Target, 9203_t:CDS:1 from Glomeromycetes: MSSDPQQTQSAQATTQGTEEKKSDSGEHINLKVVGSDHNEVFFKIKRSTQLKKLMEAYCERQGKNITQLRFLYDGERIQPNQTPHELDMEDGDAIDVMVEQVGGDNNFTMINNTL

Starting nanobody, with residues numbered sequentially along the chain: QVQLVETGGGLVQAGGSLRLSCATSGFTFSDYFMGWYRQAPGKERELVASIYSGGNTNYADSVKGRFTISRDNAKNTISLEMNSLKPDDTAVYYCNIEGYIDGAGDNWGQGTQVTVSS

The predicted pose of the binder on its target:
Amino acid sequence: MSSDPQQTQSAQATTQGTEEKKSDSGEHINLKVVGSDHNEVFFKIKRSTQLKKLMEAYCERQGKNITQLRFLYDGERIQPNQTPHELDMEDGDAIDVMVEQVGGDNNFTMINNTL
Amino acid sequence: QVQLVETGGGLVQAGGSLRLSCATSGFTFSDYFMGWYRQAPGKERELVASIYSGGNTNYADSVKGRFTISRDNAKNTISLEMNSLKPDDTAVYYCNIEGYIDGAGDNWGQGTQVTVSS
Repeated sequence: MSSDPQQTQSAQATTQGTEEKKSDSGEHINLKVVGSDHNEVFFKIKRSTQLKKLMEAYCERQGKNITQLRFLYDGERIQPNQTPHELDMEDGDAIDVMVEQVGGDNNFTMINNTL
Repeated sequence: QVQLVETGGGLVQAGGSLRLSCATSGFTFSDYFMGWYRQAPGKERELVASIYSGGNTNYADSVKGRFTISRDNAKNTISLEMNSLKPDDTAVYYCNIEGYIDGAGDNWGQGTQVTVSS
């Protein structure tokens, strides 16, 4: 299949126009985190919570180093202090996880991994 | 609504074994990591073991080699086989979804007491 995981967010269904309230939790949404090995896991998170917490939870449970990964939403890198609200995320949206490239530190965090 | 019911606890001698079970409902079981947690008196609740529907497991260092987590997606249950029990394993054991961040839908059952006598 695709070796480039940049695109998965374009909903093809055009059920636009009418509002649909699929999320009963109000301020909580389910986000699907898709690894490069196509492993998928859902997290339920408040729209106001910094996505750093989701990233840390994913890495801890997968046994991965957060400094070796980048998280993408709609093809753009997520910064740790951003929230689902700020990124206008919707229930069921996907976050893609990619391996950070060697030789390029795009300052994922300022403190923990300058080496 | 998420519901979690733990069973299988009891009193057991050191070196003994128990098998805990957790019945779940109210969510899509296969979408989440599931975990067993425990809380000893006066201590914070801690994660003991976790399992994803694809079979990945993780264990706290204190229980590696002695505890085995498993899941049955057809019955929406998880289990914890506990062997070589020690008095330090005495706690109330809880199951829960691991995919909740910051208490989003934080739903705990009553737990099941495990008491290991020396």

The site combined a target strand running from Asn39 to Lys46, the loop residue Thr49, and a helical surface bearing Lys53 and Arg61. At the start, the binder's Gly99 and Ile101 in CDR3 paired their backbones with target Lys44, while its Phe33 and Tyr52 lay against target Val41. Nothing was assayed, so all structures and binding effects here are model predictions.

Put simply, F33D, E98D and Y100G were predicted to make the binder hold the target less tightly. Binder Phe33 had rested on target Val41 and Arg61, Glu98 had formed a salt bridge with Arg61, and Tyr100 had lain against Lys44. The variant had no reliable pose, perhaps because it lost aromatic surface and shortened the acid together.

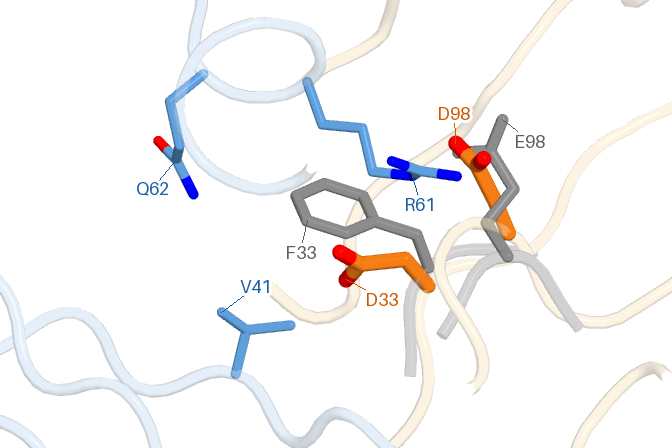
F33D and E98D overlaid on the earlier pose near Val41, Arg61 and Gln62, with old side chains gray, new ones orange and target residues blue. Here and below, any dashes link polar atoms that lie close in one sampled model; the description keeps to bonds found in a majority of the models.

What Y32N with S53R did to predicted binding, relative to the starting design, was reduce it. In CDR1, Tyr32 had hydrogen-bonded to target Asn30, while Ser53 in CDR2 had no steady partner. The model could not place the variant confidently, leaving the cause unclear.

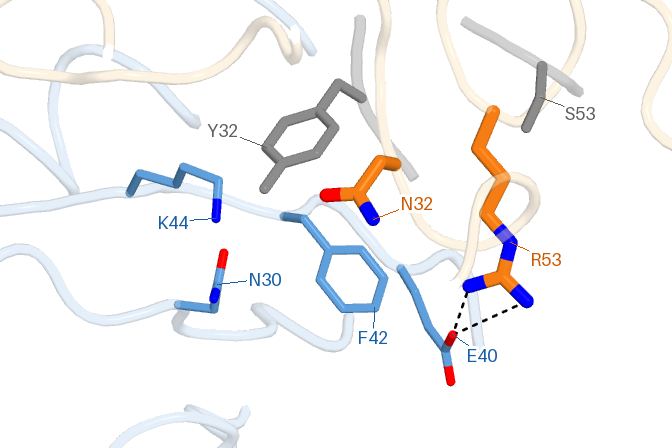
S53R and Y32N with target Asn30, Glu40, Phe42 and Lys44.

The complex carrying D31E and Y32I was modelled as weaker than the starting one. Binder Asp31 had touched target Phe42 and paired with its backbone. No dependable pose emerged, though an isoleucine side chain could not have reproduced Tyr32's hydrogen bond to target Asn30.

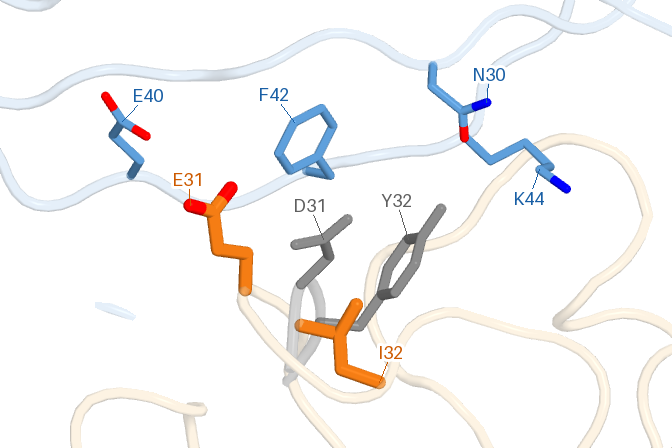
D31E and Y32I overlaid on the earlier pose near target Asn30, Glu40, Phe42 and Lys44.

Y32N with G105P was assessed as probably a better binder, and became the current lead. Asn32 hydrogen-bonded to target Lys44 in place of Asn30. The pose shifted: binder Ile97 met Lys44 and Asp102 gained a backbone hydrogen bond to target His28, while Glu98 stopped packing against Arg61. Position 105 made no steady contact either way; proline may have stiffened CDR3, but its contribution was not isolated.

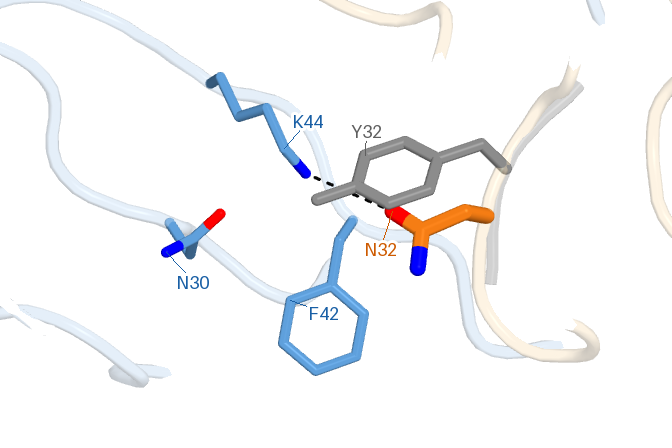
Y32N with target Asn30, Phe42 and Lys44.

In short, F33D and G99Q were predicted to loosen binding greatly compared with the current lead. Phe33 had covered target Val41, Phe43 and Arg61, a largely nonpolar patch ill suited to aspartate. Gly99 had paired with the Lys44 backbone, where a side chain might crowd the fit. Without a trustworthy pose, both explanations remained inferences.

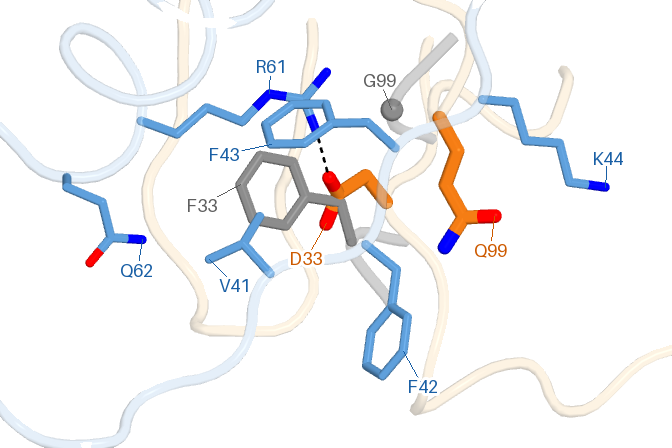
G99Q and F33D with target Val41 through Lys44, Arg61 and Gln62.

The effect of D31Y and Y52N on computed binding was to reduce it. Binder Asp31 had lain against target Phe42, and Tyr52 against Val41. The variant's position was uncertain, but the small, polar asparagine was plausibly a poor cover for valine.

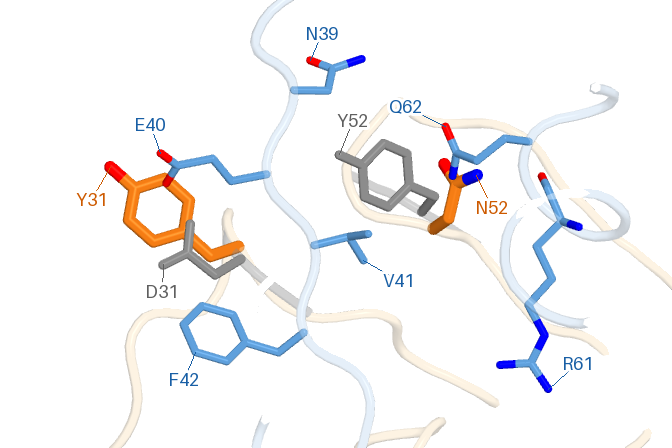
D31Y and Y52N overlaid on the earlier pose near target Asn39 through Phe42, Arg61 and Gln62.

The complex with G99I, D102R and G103W was predicted to be far weaker than that of the current lead. In CDR3, Gly99 had paired with target Lys44, Asp102 had hydrogen-bonded to Thr49 and lain against Lys46, and Gly103 had grazed His28. No convincing pose was found. Added bulk and a positive charge near target lysines could both have disturbed the loop.

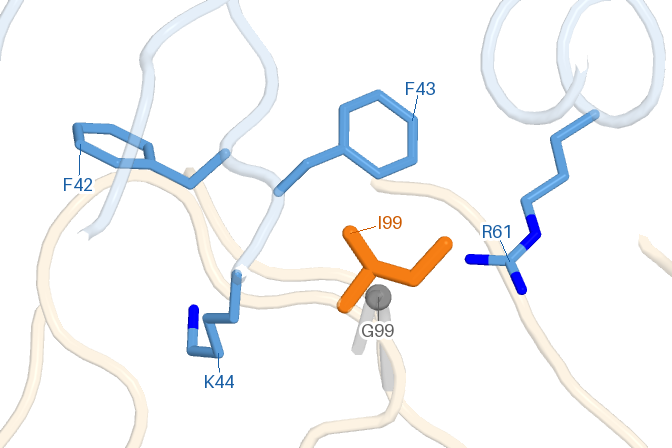
G99I overlaid on the earlier pose near target Phe42, Phe43, Lys44 and Arg61.

N32Y, F33W and N58Y gave what was modelled as a better binder, which became the current lead. In a shifted pose, Trp33 kept the packing on target Val41 and Arg61 and added a hydrogen bond to the Phe42 backbone, something phenylalanine's ring cannot donate. Tyr58 in CDR2 reached target Glu60 with a hydrogen bond where asparagine had no steady contact. The restored Tyr32 leaned on Lys44 instead of hydrogen-bonding to it. The gain belonged to the three together.

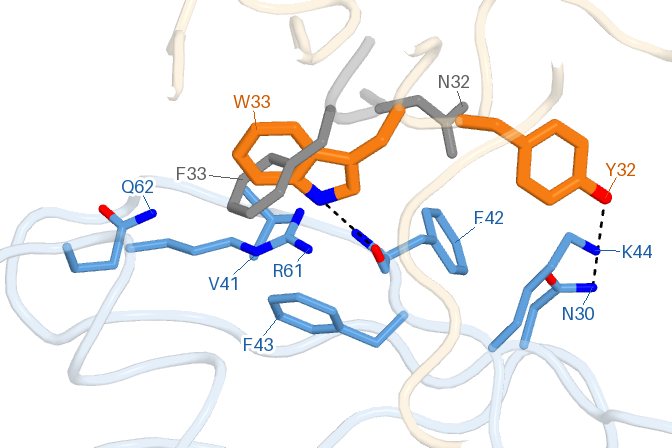
F33W and N32Y with target Asn30, Val41 through Lys44, Arg61 and Gln62.

Put plainly, W33L and E98Q were expected to make the binder stick far less tightly. Leucine lacked the broad ring and donor that Trp33 had presented to target Val41, Arg61 and Phe42, and glutamine lacked the charge for Glu98's salt bridge with Arg61. The pose was unresolved, and either loss could have mattered.

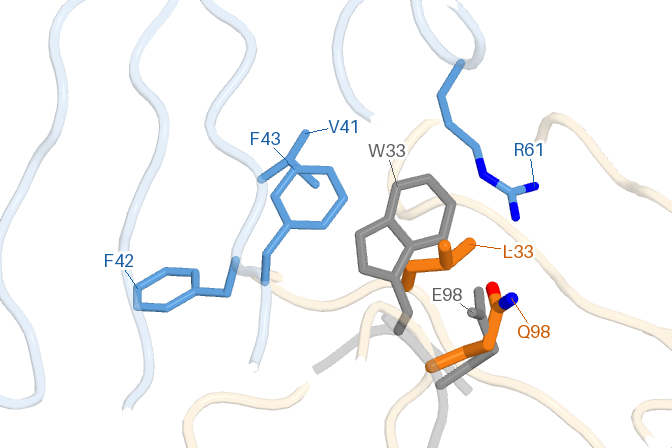
W33L and E98Q with target Val41, Phe42, Phe43 and Arg61.

What Y58N with A104G did to modelled binding was weaken it. Asn58 lost the hydrogen bond to target Glu60, presumably for lack of reach, while position 104 had no steady contact before or after. The binder shifted, moving its Tyr32 from Lys44 to Phe42 and losing both Trp33's hydrogen bond and Tyr52's contact with Val41. This suggested that Tyr58 helped seat the binder, although Gly104 might also have loosened CDR3.

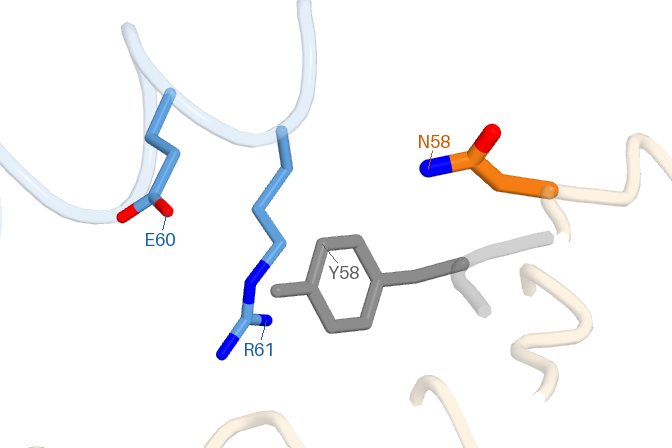
Y58N with target Glu60 and Arg61.

The complex with Y32N and S53R was predicted to be tighter, and this variant became the current lead. Asn32 traded packing for a hydrogen bond to target Lys44, and Arg53 formed a salt bridge with target Glu40, where serine had no steady partner. The same pair had fared worse in the starting design, so its value apparently depended on the background, which now included Trp33, Tyr58 and Pro105.

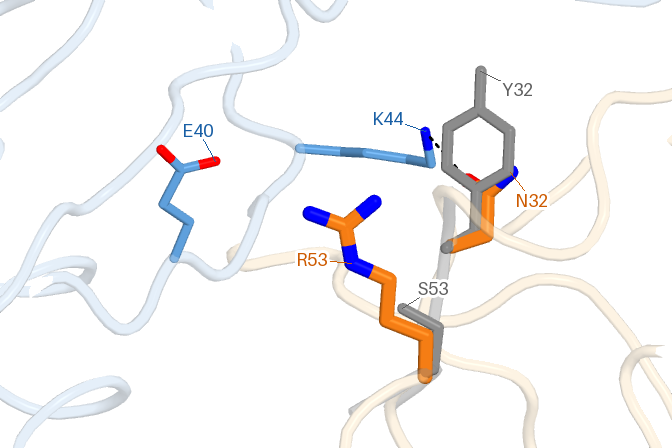
Y32N and S53R near target Glu40 and Lys44, with the old binder laid onto the new pose.

N32Q, W33D and N107I made what was probably a worse binder, by prediction. Gln32 preserved the hydrogen bond to target Lys44, and position 107 stayed clear of the interface. Asp33, however, only brushed Phe42, giving up tryptophan's hydrogen bond and its cover of Val41, Phe43 and Arg61. As the pose moved, binder Tyr52 lost its hold on the strand and Arg53 approached the like-charged Lys44, which new contacts with target Phe42 and His28 apparently did not offset.

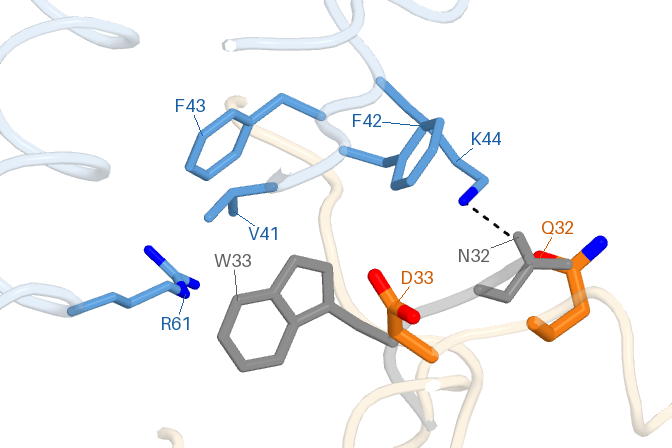
W33D and N32Q with target Val41 through Lys44 and Arg61.

Simply stated, W33D, N56S and Y100F were predicted to loosen binding greatly. Asp33 again only skimmed target Phe42, and Ser56 lost asparagine's hydrogen bond to target Gln62. Phe100 kept tyrosine's packing against His28 and Lys44, so the hydroxyl seemed unnecessary for those contacts. In the shifted pose, binder Tyr52 lost its hydrogen bond to the Phe42 backbone, and Arg53 left Glu40 for Phe42, close to the positive Lys44.

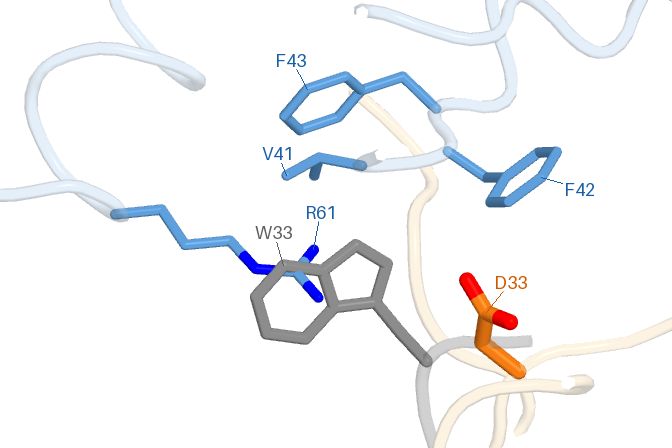
W33D with target Val41, Phe42, Phe43 and Arg61.

The effect of I101E and N107Y on predicted binding was a large reduction. Binder Ile101 had nestled among target Phe43, Ile45, Lys53 and Leu54, whereas Asn107 had no steady contact. The model found no secure pose, plausibly because burying a charge in that mostly hydrophobic pocket would be costly.

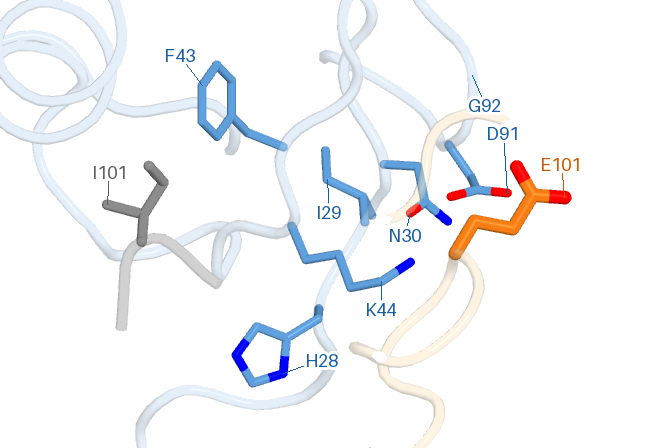
I101E overlaid on the earlier pose near target His28, Asn30, Phe43 and Lys44.

The complex with D31E, S50N and Y52N was computed to be much weaker than that of the current lead. Binder Asp31 and Ser50 had only grazed target Phe42 and Arg61, respectively. Tyr52 had packed against Glu40 and Val41 and hydrogen-bonded to the Phe42 backbone, making its loss the likeliest cause, though no reliable pose supported that reading.

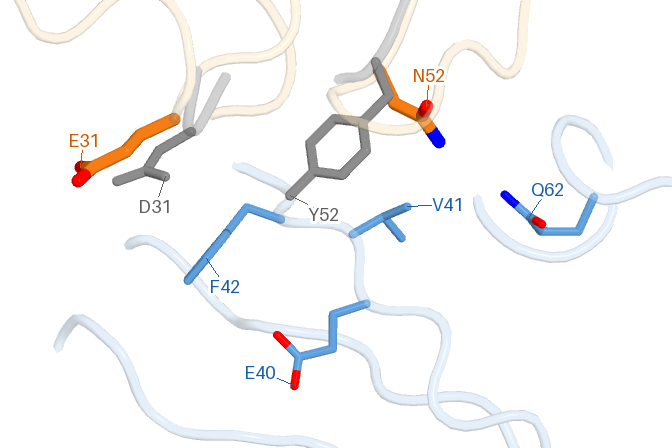
Y52N and D31E overlaid on the earlier pose near target Glu40, Val41, Phe42 and Gln62.

N56L with G103N was assessed as probably a worse binder. Leu56 could not keep the hydrogen bond to target Gln62 and made only glancing contact with it and Val41, while Asn103 lost glycine's slight touch on His28. Binder Tyr52 and Arg53 also lost their contacts with Glu40, and Asp102 its bond to His28, suggesting that the disturbance spread along both loops.

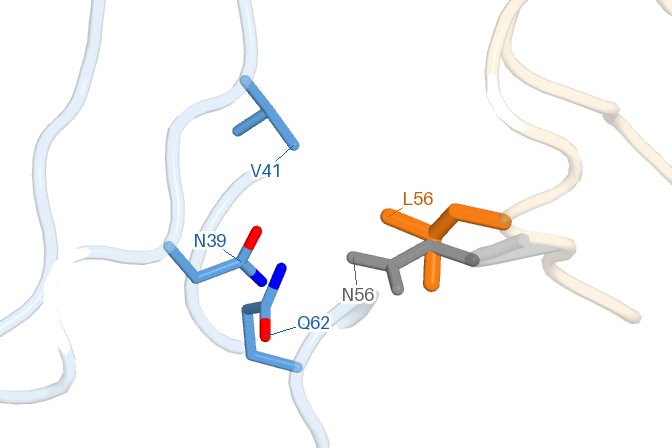
N56L with target Asn39, Val41 and Gln62.

In brief, N56H and D102I were predicted to make the binder hold far less tightly. Asn56 had hydrogen-bonded to target Gln62, and Asp102 to His28, Thr49 and the Lys46 backbone. The variant could not be placed with confidence, but isoleucine's side chain offered nothing to accept hydrogen bonds at that polar end of the strand.

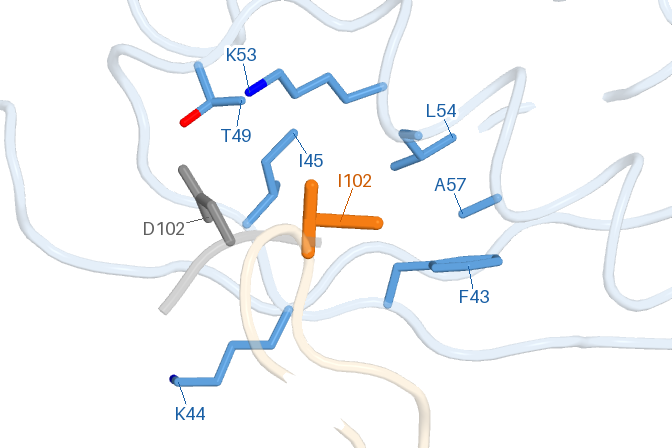
D102I with target Phe43, Lys44, Ile45, Thr49, Lys53, Leu54 and Ala57.

What W33Q with D102L did to expected binding was reduce it sharply. Glutamine removed the ring covering target Val41, Phe43 and Arg61, while leucine removed the carboxylate near Lys46 and Thr49. No credible pose resulted, so the two effects could not be separated.

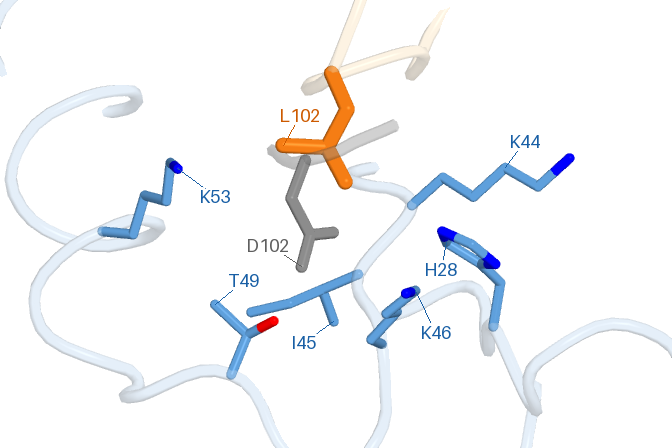
D102L with target His28, Lys44, Ile45, Lys46, Thr49 and Lys53.

The best design overall carried Y32N, F33W, S53R, N58Y and G105P, and was predicted to bind far better than the start, with a confidently modelled interface: QVQLVETGGGLVQAGGSLRLSCATSGFTFSDNWMGWYRQAPGKERELVASIYRGGNTYYADSVKGRFTISRDNAKNTISLEMNSLKPDDTAVYYCNIEGYIDGAPDNWGQGTQVTVSS

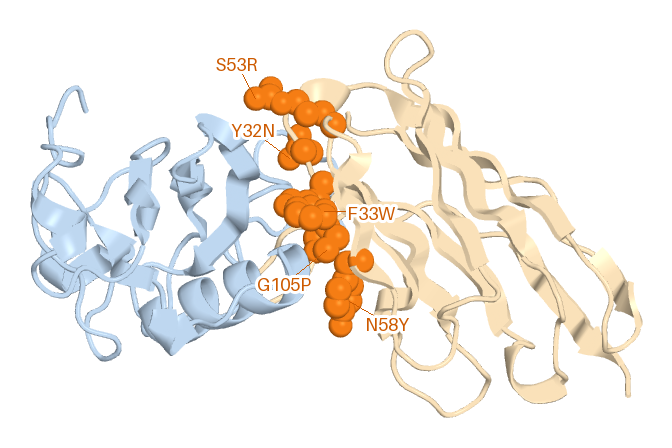
The final complex, with the target pale blue, the binder pale orange and side chains differing from the start as orange spheres.

The predictions favored a binder that paired CDR3 with the target strand and covered the neighbouring hydrophobic surface. That meant glycine at 99 and a hydrophobic Ile101 along the Lys44 backbone, a ring at 100, and aromatic Trp33 and Tyr52 over Val41, each hydrogen-bonding to the Phe42 backbone. Around this core, they favored complementary polar groups: binder Glu98 for target Arg61, Asp102 for Thr49 and Lys46, Asn56 for Gln62, Tyr58 for Glu60 and, in this background, Arg53 for Glu40 and Asn32 for Lys44.

They disfavored smaller or charged replacements at 33 and 52, charge at 101, side chains at 99, and hydrophobic or positive residues at 102. Because every variant combined substitutions, these preferences remained inferences, best supported where a pattern recurred, as at 33, 52 and 102.